# A nanobody against a bacterial ribbon-helix-helix domain protein

Target, a ribbon-helix-helix domain-containing protein: MVATARLGAERPDKPKVSRGAPARSAIEDATRPLDRMFALCPTDPSQEYKPLRRSIRLHGHSTTLRLEKAFWTVLEELAAKQGSTLAALITRIHDHCVGTDQKNLASCLRVVCLQYIETCR

Starting nanobody: DVQLVESGGGLVNPGGSLRLSCAASGRPISSLTMGWFRQAPGKEREFVVAIDWDGNTLDAVSLEGRFTISRDNAKNTVYLQINSLRPEDTAVYYCASTPSNSFTVILNGGPGTYWGQGTLVTVSS

Here is the predicted structure of the unmutated complex.
């Protein structure tokens, strides 16, 4: 499951153990998108929201990017589908964003991940 | 197959430094993605740092840059430099490897991931 920026809020883990038979309230909660996502996600999501810093080469220069694990996973998946390295993919996204007064490559990358999930996955 | 042997753990004072080693055999580390993980008592194993085939690194930002991975291809060994040690750094530290040039693969584990036996670091409180 791919995390989105809207899922960055802190929350308690949902218990693994339900009342006897599957509870009606758990099923009703799972029909709403956020409730369903929390029911399907790992019980301790705190590690999934922590950023990972990765060194990357852009146009021959070493730089670092900080993205949460889920975004790194999606970017690697997209790079594989493009038949390119992750560095080449990120460089292409960077160049696409530069002409629009974008100051934050990480933000561009997160948006691309969402667009990919919605339209091309 | 790959074997990994960690060493260098021990008892250290807060604020100190320690360097852990992971000697690999069976495959050159230049063709492995190598990583360090740790597991504190009663907690899930967590990612610390990794280095890919090309020398690019990945690290957990929450650890505030106190953990640095490096490698020596001639000795087929990776290192973990731990600085500004804190009591919460007390854990068993594990070296891991995967033949994939992918940080995502080593983060997820699974088939083809090799682990050392671990080395204990204890930071006095």

In the starting model, the nanobody's CDR2 and nearby framework lay along a target strand carrying Leu52, Arg53 and Arg54, while CDR3 reached the target's helical residues Lys69, Thr73 and Glu76. All structures and binding effects were computed, not measured. Numbering is sequential along each chain. Every replacement was made in the binder, and each mutant was compared with the parent sequence, meaning the best design up to that point.

## CDR3 at Lys69 and CDR2 along the strand

Asn108Trp replaced a side chain that hydrogen-bonded to target Lys69. This was expected to weaken the complex greatly. No reliable binding pose emerged. Tryptophan lacks asparagine's hydrogen-bond-accepting oxygen and may have been too bulky here.

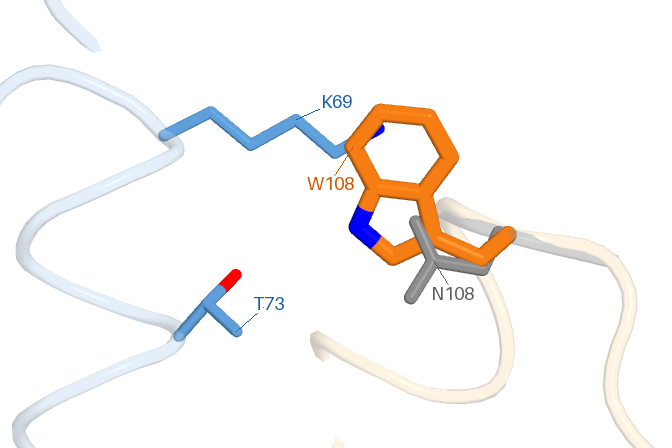
Asn108Trp overlaid on the parent's pose near target Lys69 and Thr73, with the old side chain gray, the new one orange and target residues blue. Here and below, any dashes link polar atoms that lie close in one sampled model; the description keeps to bonds found in a majority of the models.

Thr57Ile, Leu58Ala and Asn108Gly came together. Thr57 had made backbone hydrogen bonds with target Ser55, Leu58 had packed on target Leu52 and Arg54, and Asn108 had bonded to target Lys69. The prediction was a far worse binder, with no dependable pose. Trimming two contacting side chains probably cost packing and polar bonding, though no single replacement could be blamed.

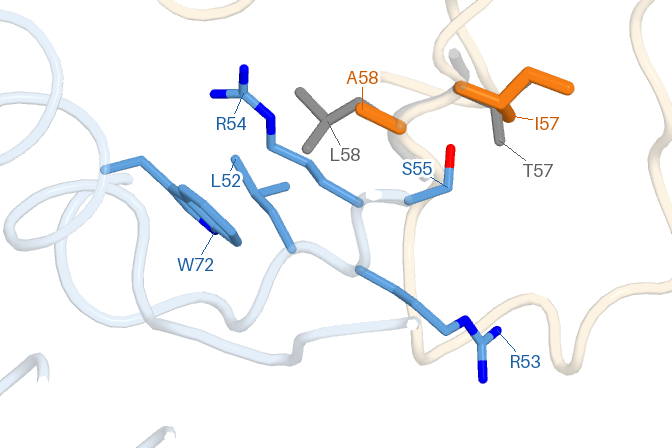
Thr57Ile and Leu58Ala beside target Leu52, Arg53, Arg54, Ser55 and Trp72.

Leu107 rested against target Lys69. Grafting Leu107Asp onto the parent sequence sharply loosened its predicted grip, and the binder's placement became uncertain. An acid beside lysine might look attractive, but leucine had probably been using the lysine's hydrocarbon stem, which a short, charged side chain would cover poorly.

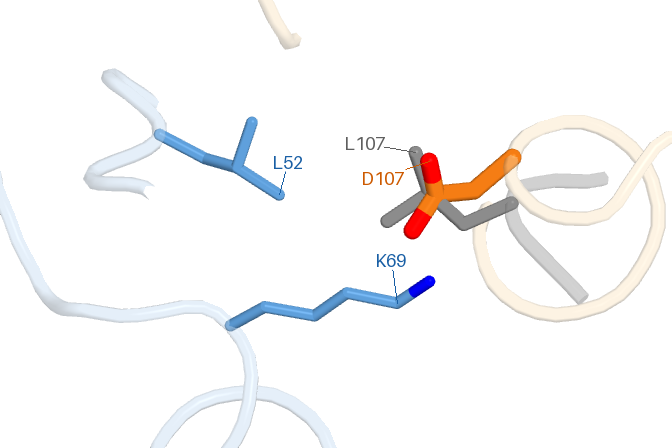
Leu107Asp near target Leu52 and Lys69.

The next mutant combined Asp59Asn, Ser102Ala and Phe103Asn. Asp59 had held target Arg53 through backbone hydrogen bonding, packing and a salt bridge; Ser102 had hydrogen-bonded to target Glu76; Phe103 had lain against target Arg54. With these applied, predicted binding was greatly reduced, and no convincing pose remained. Losing the charge, the hydroxyl or the ring could each have contributed.

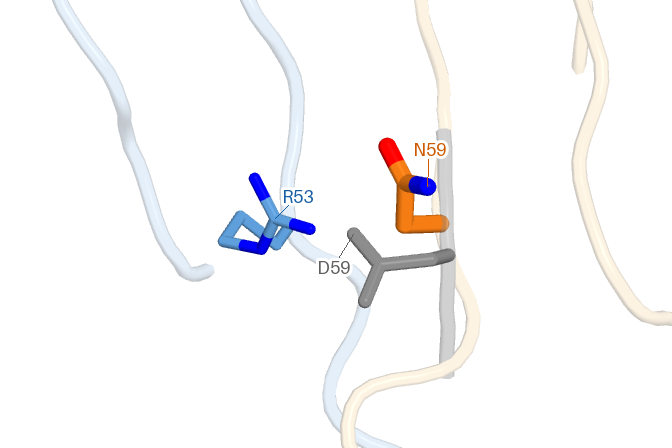
Asp59Asn beside target Arg53.

Asn56Tyr, Leu58Met and Asp59Glu altered CDR2, where Asn56 had grazed target Ser55, Leu58 had contacted target Leu52 and Arg54, and Asp59 had paired with target Arg53. The set was expected to weaken the complex. Yet Tyr56 packed on target Ser55, Ile56 and Arg57 and hydrogen-bonded to that arginine, Met58 added target Trp72, and Glu59 kept aspartate's interactions. These contacts did not explain the decline.

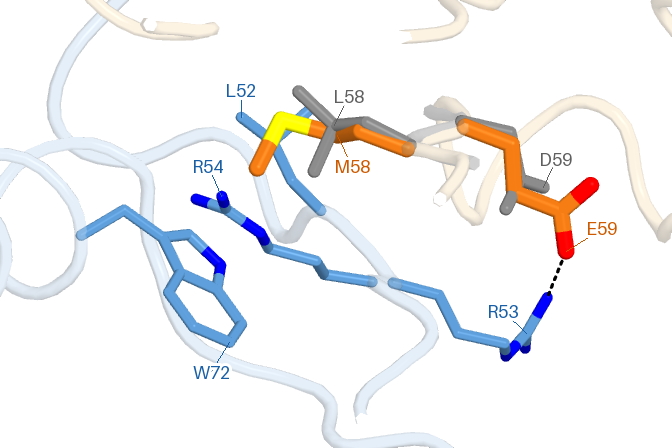
Leu58Met and Asp59Glu near target Leu52, Arg53, Arg54 and Trp72.

Asp59Tyr changed only the partner of target Arg53. It gave a much worse predicted binder that could not be placed with confidence. A neutral ring cannot form the salt bridge, and its bulk may also have disturbed the backbone pairing.

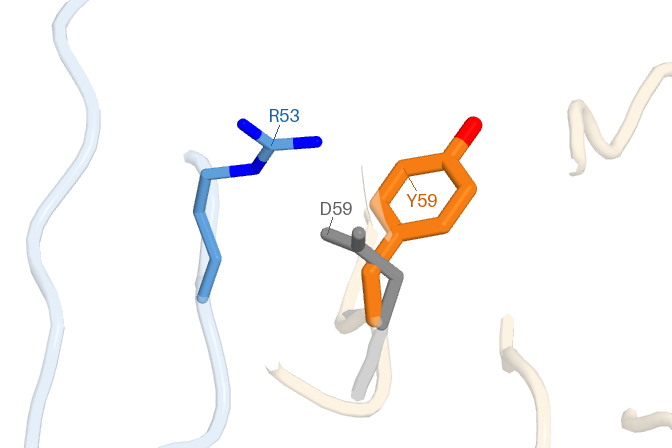
Asp59Tyr overlaid on the parent's pose beside target Arg53.

## CDR3 at Glu76 and the contacts around Arg54

Ser102 offered a hydrogen bond to target Glu76. Grafting Ser102Tyr onto the parent sequence improved its predicted grip. The tyrosine packed on target Glu76 and Ala80 and hydrogen-bonded to the Ala80 backbone. The backbones of binder Phe103 and Thr104 gained bonds to target Glu76, and binder Asp52 formed a salt bridge with target Arg54. The ring probably covered helix surface beyond serine's reach and helped seat the loop. This mutant became the parent sequence.

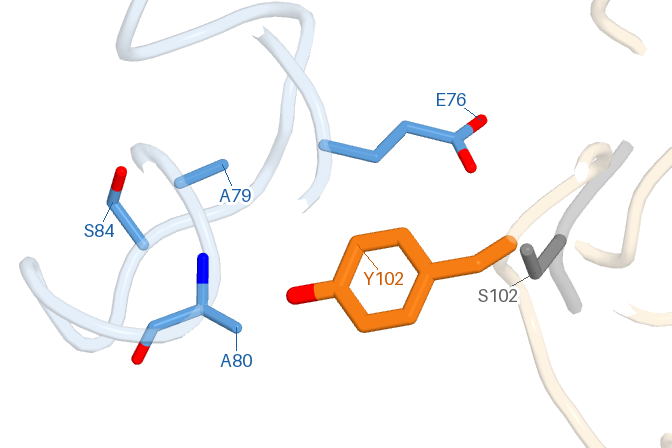
Ser102Tyr near target Glu76, Ala79, Ala80 and Ser84.

Tyr102Thr exchanged that ring, with its contacts to target Glu76 and Ala80, for a small branched side chain. With it applied, modelled binding was reduced. Thr102 only brushed target Glu76. Binder Leu107 gained packing on target Leu52, but hydrogen bonds from Thr57 and Phe103 were lost, as was the Asp52 salt bridge. A hydroxyl without the ring's reach seemed insufficient, and tyrosine stayed.

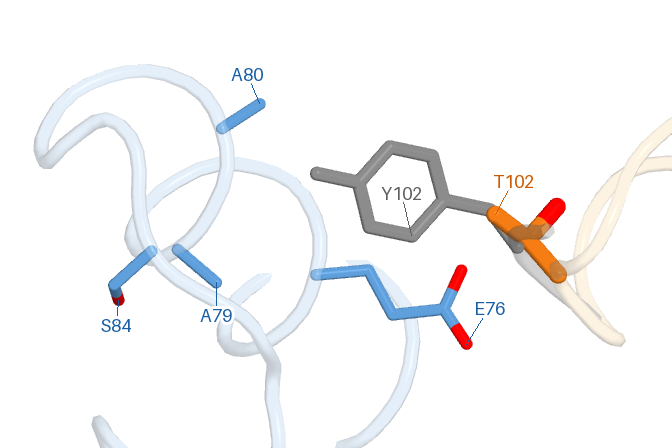
Tyr102Thr near target Glu76, Ala79, Ala80 and Ser84.

Phe103Trp enlarged a residue that packed on target Arg54 and bonded through its backbone to target Glu76. It was expected to weaken the complex severely. No trustworthy pose was found, suggesting that the larger ring did not fit between these parts of the site.

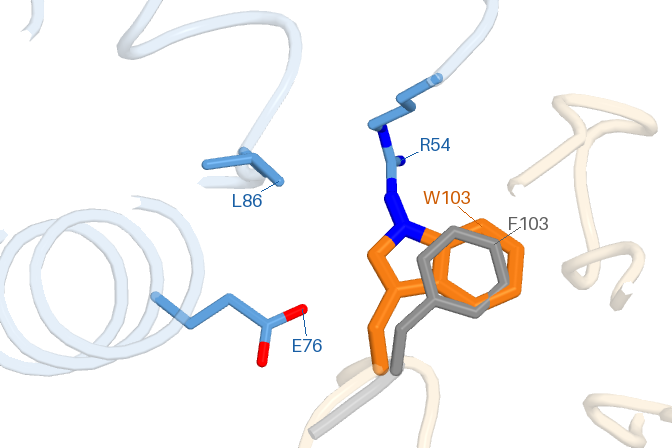
Phe103Trp near target Arg54, Glu76 and Leu86.

Asn56Arg replaced a residue in only light contact with target Arg54, Ser55 and Ile56. The result was a far worse predicted binder, lacking a settled pose. A long, positively charged side chain may have been crowded or repelled beside this arginine-rich stretch.

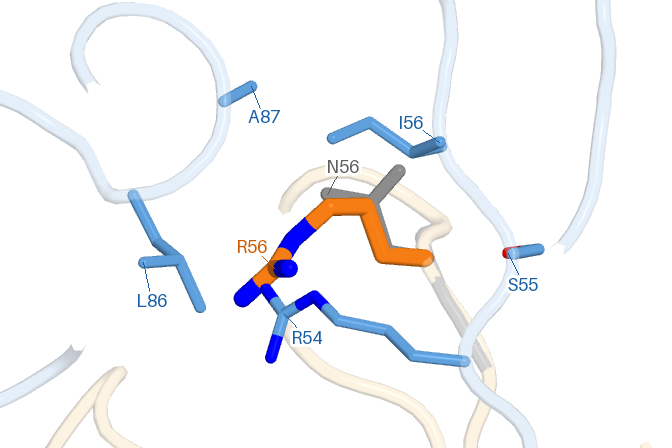
Asn56Arg overlaid on the parent's pose near target Arg54, Ser55, Ile56, Leu86 and Ala87.

Tyr102Ser, Thr104Ser and Leu107Glu were combined. Tyr102 had covered target Glu76 and Ala80, Thr104 had packed on target Thr73 and Glu76 while hydrogen-bonding to the latter, and Leu107 had leaned on target Lys69. Grafting them onto the parent sequence greatly loosened its predicted grip, leaving no reliable pose. Removing the ring and making position 107 acidic both echoed earlier losses, so Thr104Ser could not be judged.

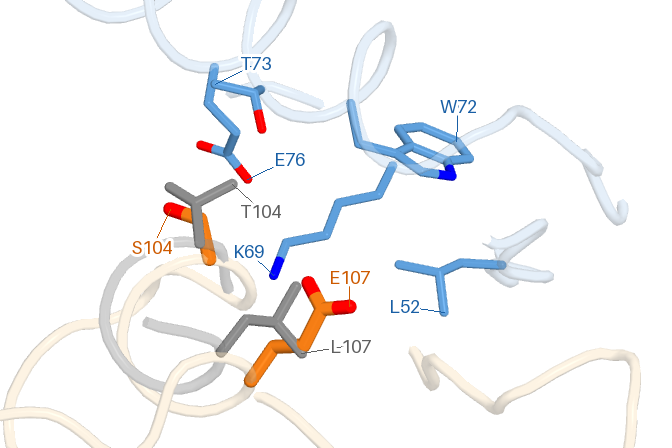
Thr104Ser and Leu107Glu near target Leu52, Lys69, Trp72, Thr73 and Glu76.

Another mutant carried Gly55Tyr, Asp59Glu and Thr104Tyr. Gly55 had skimmed target Ser55, Asp59 had paired with target Arg53, and Thr104 had sat against target Thr73 and Glu76. With these applied, predicted binding fell steeply, and the pose was unresolved. Glu59 had previously preserved the salt bridge, so crowding by either tyrosine seemed plausible, though the effects were not separated.

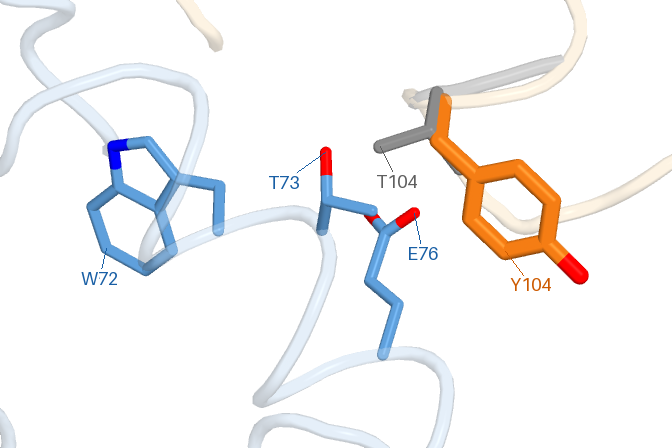
Thr104Tyr overlaid on the parent's pose near target Trp72, Thr73 and Glu76.

## The CDR3 loop and its neighbors

Val105Pro changed a residue with no persistent target contact. It was expected to strengthen the complex. Pro105 itself only grazed target Glu76, but binder Asn56, Leu58 and Tyr102 gained packing on target Arg54, Trp72 and Ala79, respectively, while Thr104 lost its packing on target Glu76. Proline restricts the backbone and may have held the loop in a favorable shape. The replacement joined Tyr102 in the parent sequence.

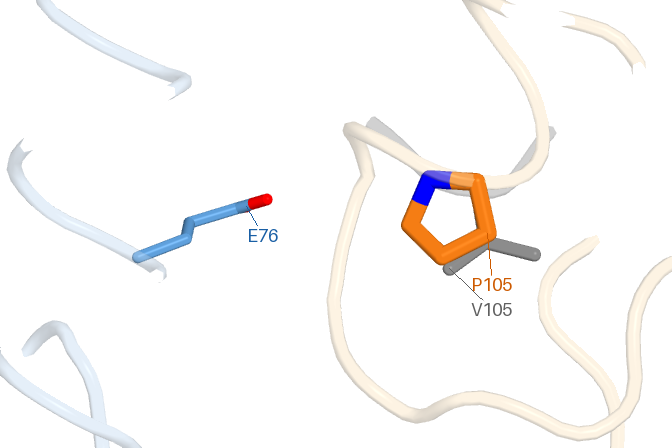
Val105Pro beside target Glu76.

Asp52Asn, Tyr102Phe and Thr104Ser followed together. Asp52 had formed a salt bridge with target Arg54. Tyr102 had packed on target Glu76, Ala79 and Ala80 and bonded to the target backbone at Ala80 and Ser84, while Thr104 had hydrogen-bonded to target Glu76. The prediction was a better binder, and all three were carried forward.

Asn52 hardly touched target Arg54, Phe102 still packed on target Glu76 and Ala80, and Ser104 kept the Glu76 bonds while packing on target Thr73. Binder Glu46 gained contact with target Gln47, and Asn108 bonded to target Thr73; Asn56 lost its packing and Thr57 its backbone bonds. No replacement could be credited alone, but the Asp52 salt bridge and the tyrosine hydroxyl appeared dispensable in this combination.

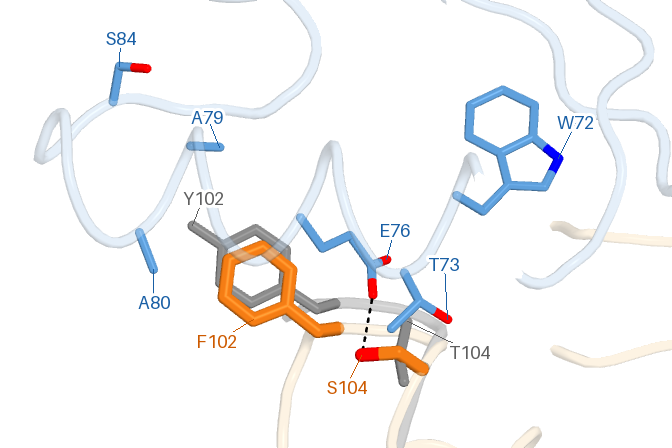
Tyr102Phe and Thr104Ser near target Trp72, Thr73, Glu76, Ala79, Ala80 and Ser84.

Phe103 still lay on target Arg54 and bonded through its backbone to target Glu76. Grafting Phe103Lys onto the parent sequence drastically loosened its predicted grip, and no credible pose resulted. Lysine removed the flat ring and probably placed like charges together. Since tryptophan had also fared poorly, both size and chemistry seemed to matter here.

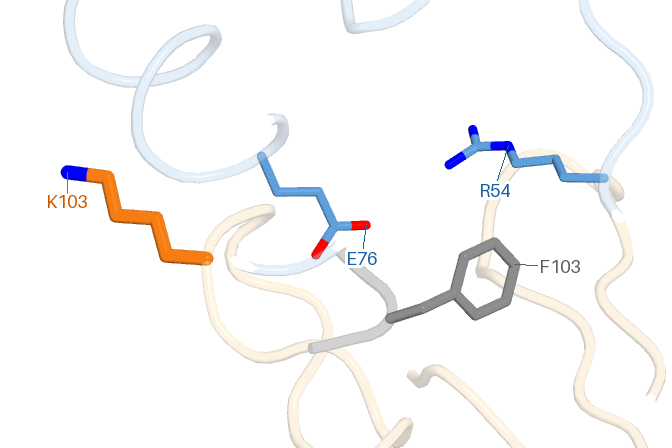
Phe103Lys overlaid on the parent's pose near target Arg54 and Glu76.

## The whole interface

The best design overall carried Asp52Asn, Ser102Phe, Thr104Ser and Val105Pro. It was predicted to bind far better than the starting nanobody, with a confidently modelled interface.

Final nanobody: DVQLVESGGGLVNPGGSLRLSCAASGRPISSLTMGWFRQAPGKEREFVVAINWDGNTLDAVSLEGRFTISRDNAKNTVYLQINSLRPEDTAVYYCASTPSNFFSPILNGGPGTYWGQGTLVTVSS

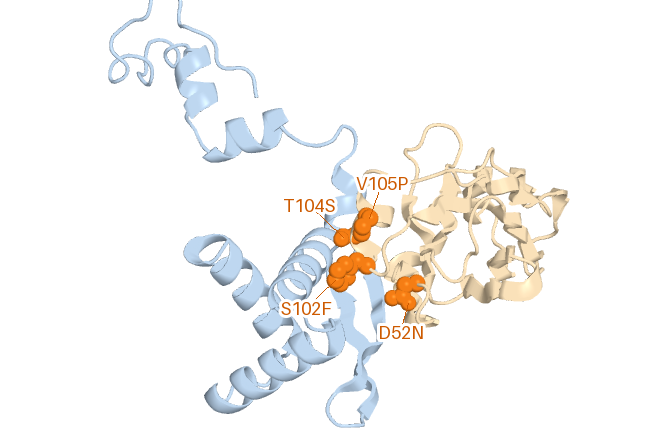
The final complex, with the target pale blue, the binder pale orange and side chains that differ from the start as orange spheres.

Along the target's strand, the predictions favored binder Asp59 pairing with Arg53 and binder Leu58 packing on Leu52 and nearby Trp72. Framework Phe47 and Val61, never varied, also covered target Leu52, and Val61 bonded to the backbone of target Pro51.

On the helical side, they favored an aromatic ring at binder position 102 over target Glu76 and Ala80, phenylalanine at 103 reaching target Arg54, a small hydroxyl-bearing residue at 104 bonding to target Glu76, and proline at 105. They also favored keeping nonpolar Leu107 against target Leu52 and Lys69, and polar Asn108 beside target Thr73.

The predictions argued against positive charge at binder positions 56 and 103, an acid at 107, tyrosine at 59, tryptophan at 103 or 108, and a small side chain at 102.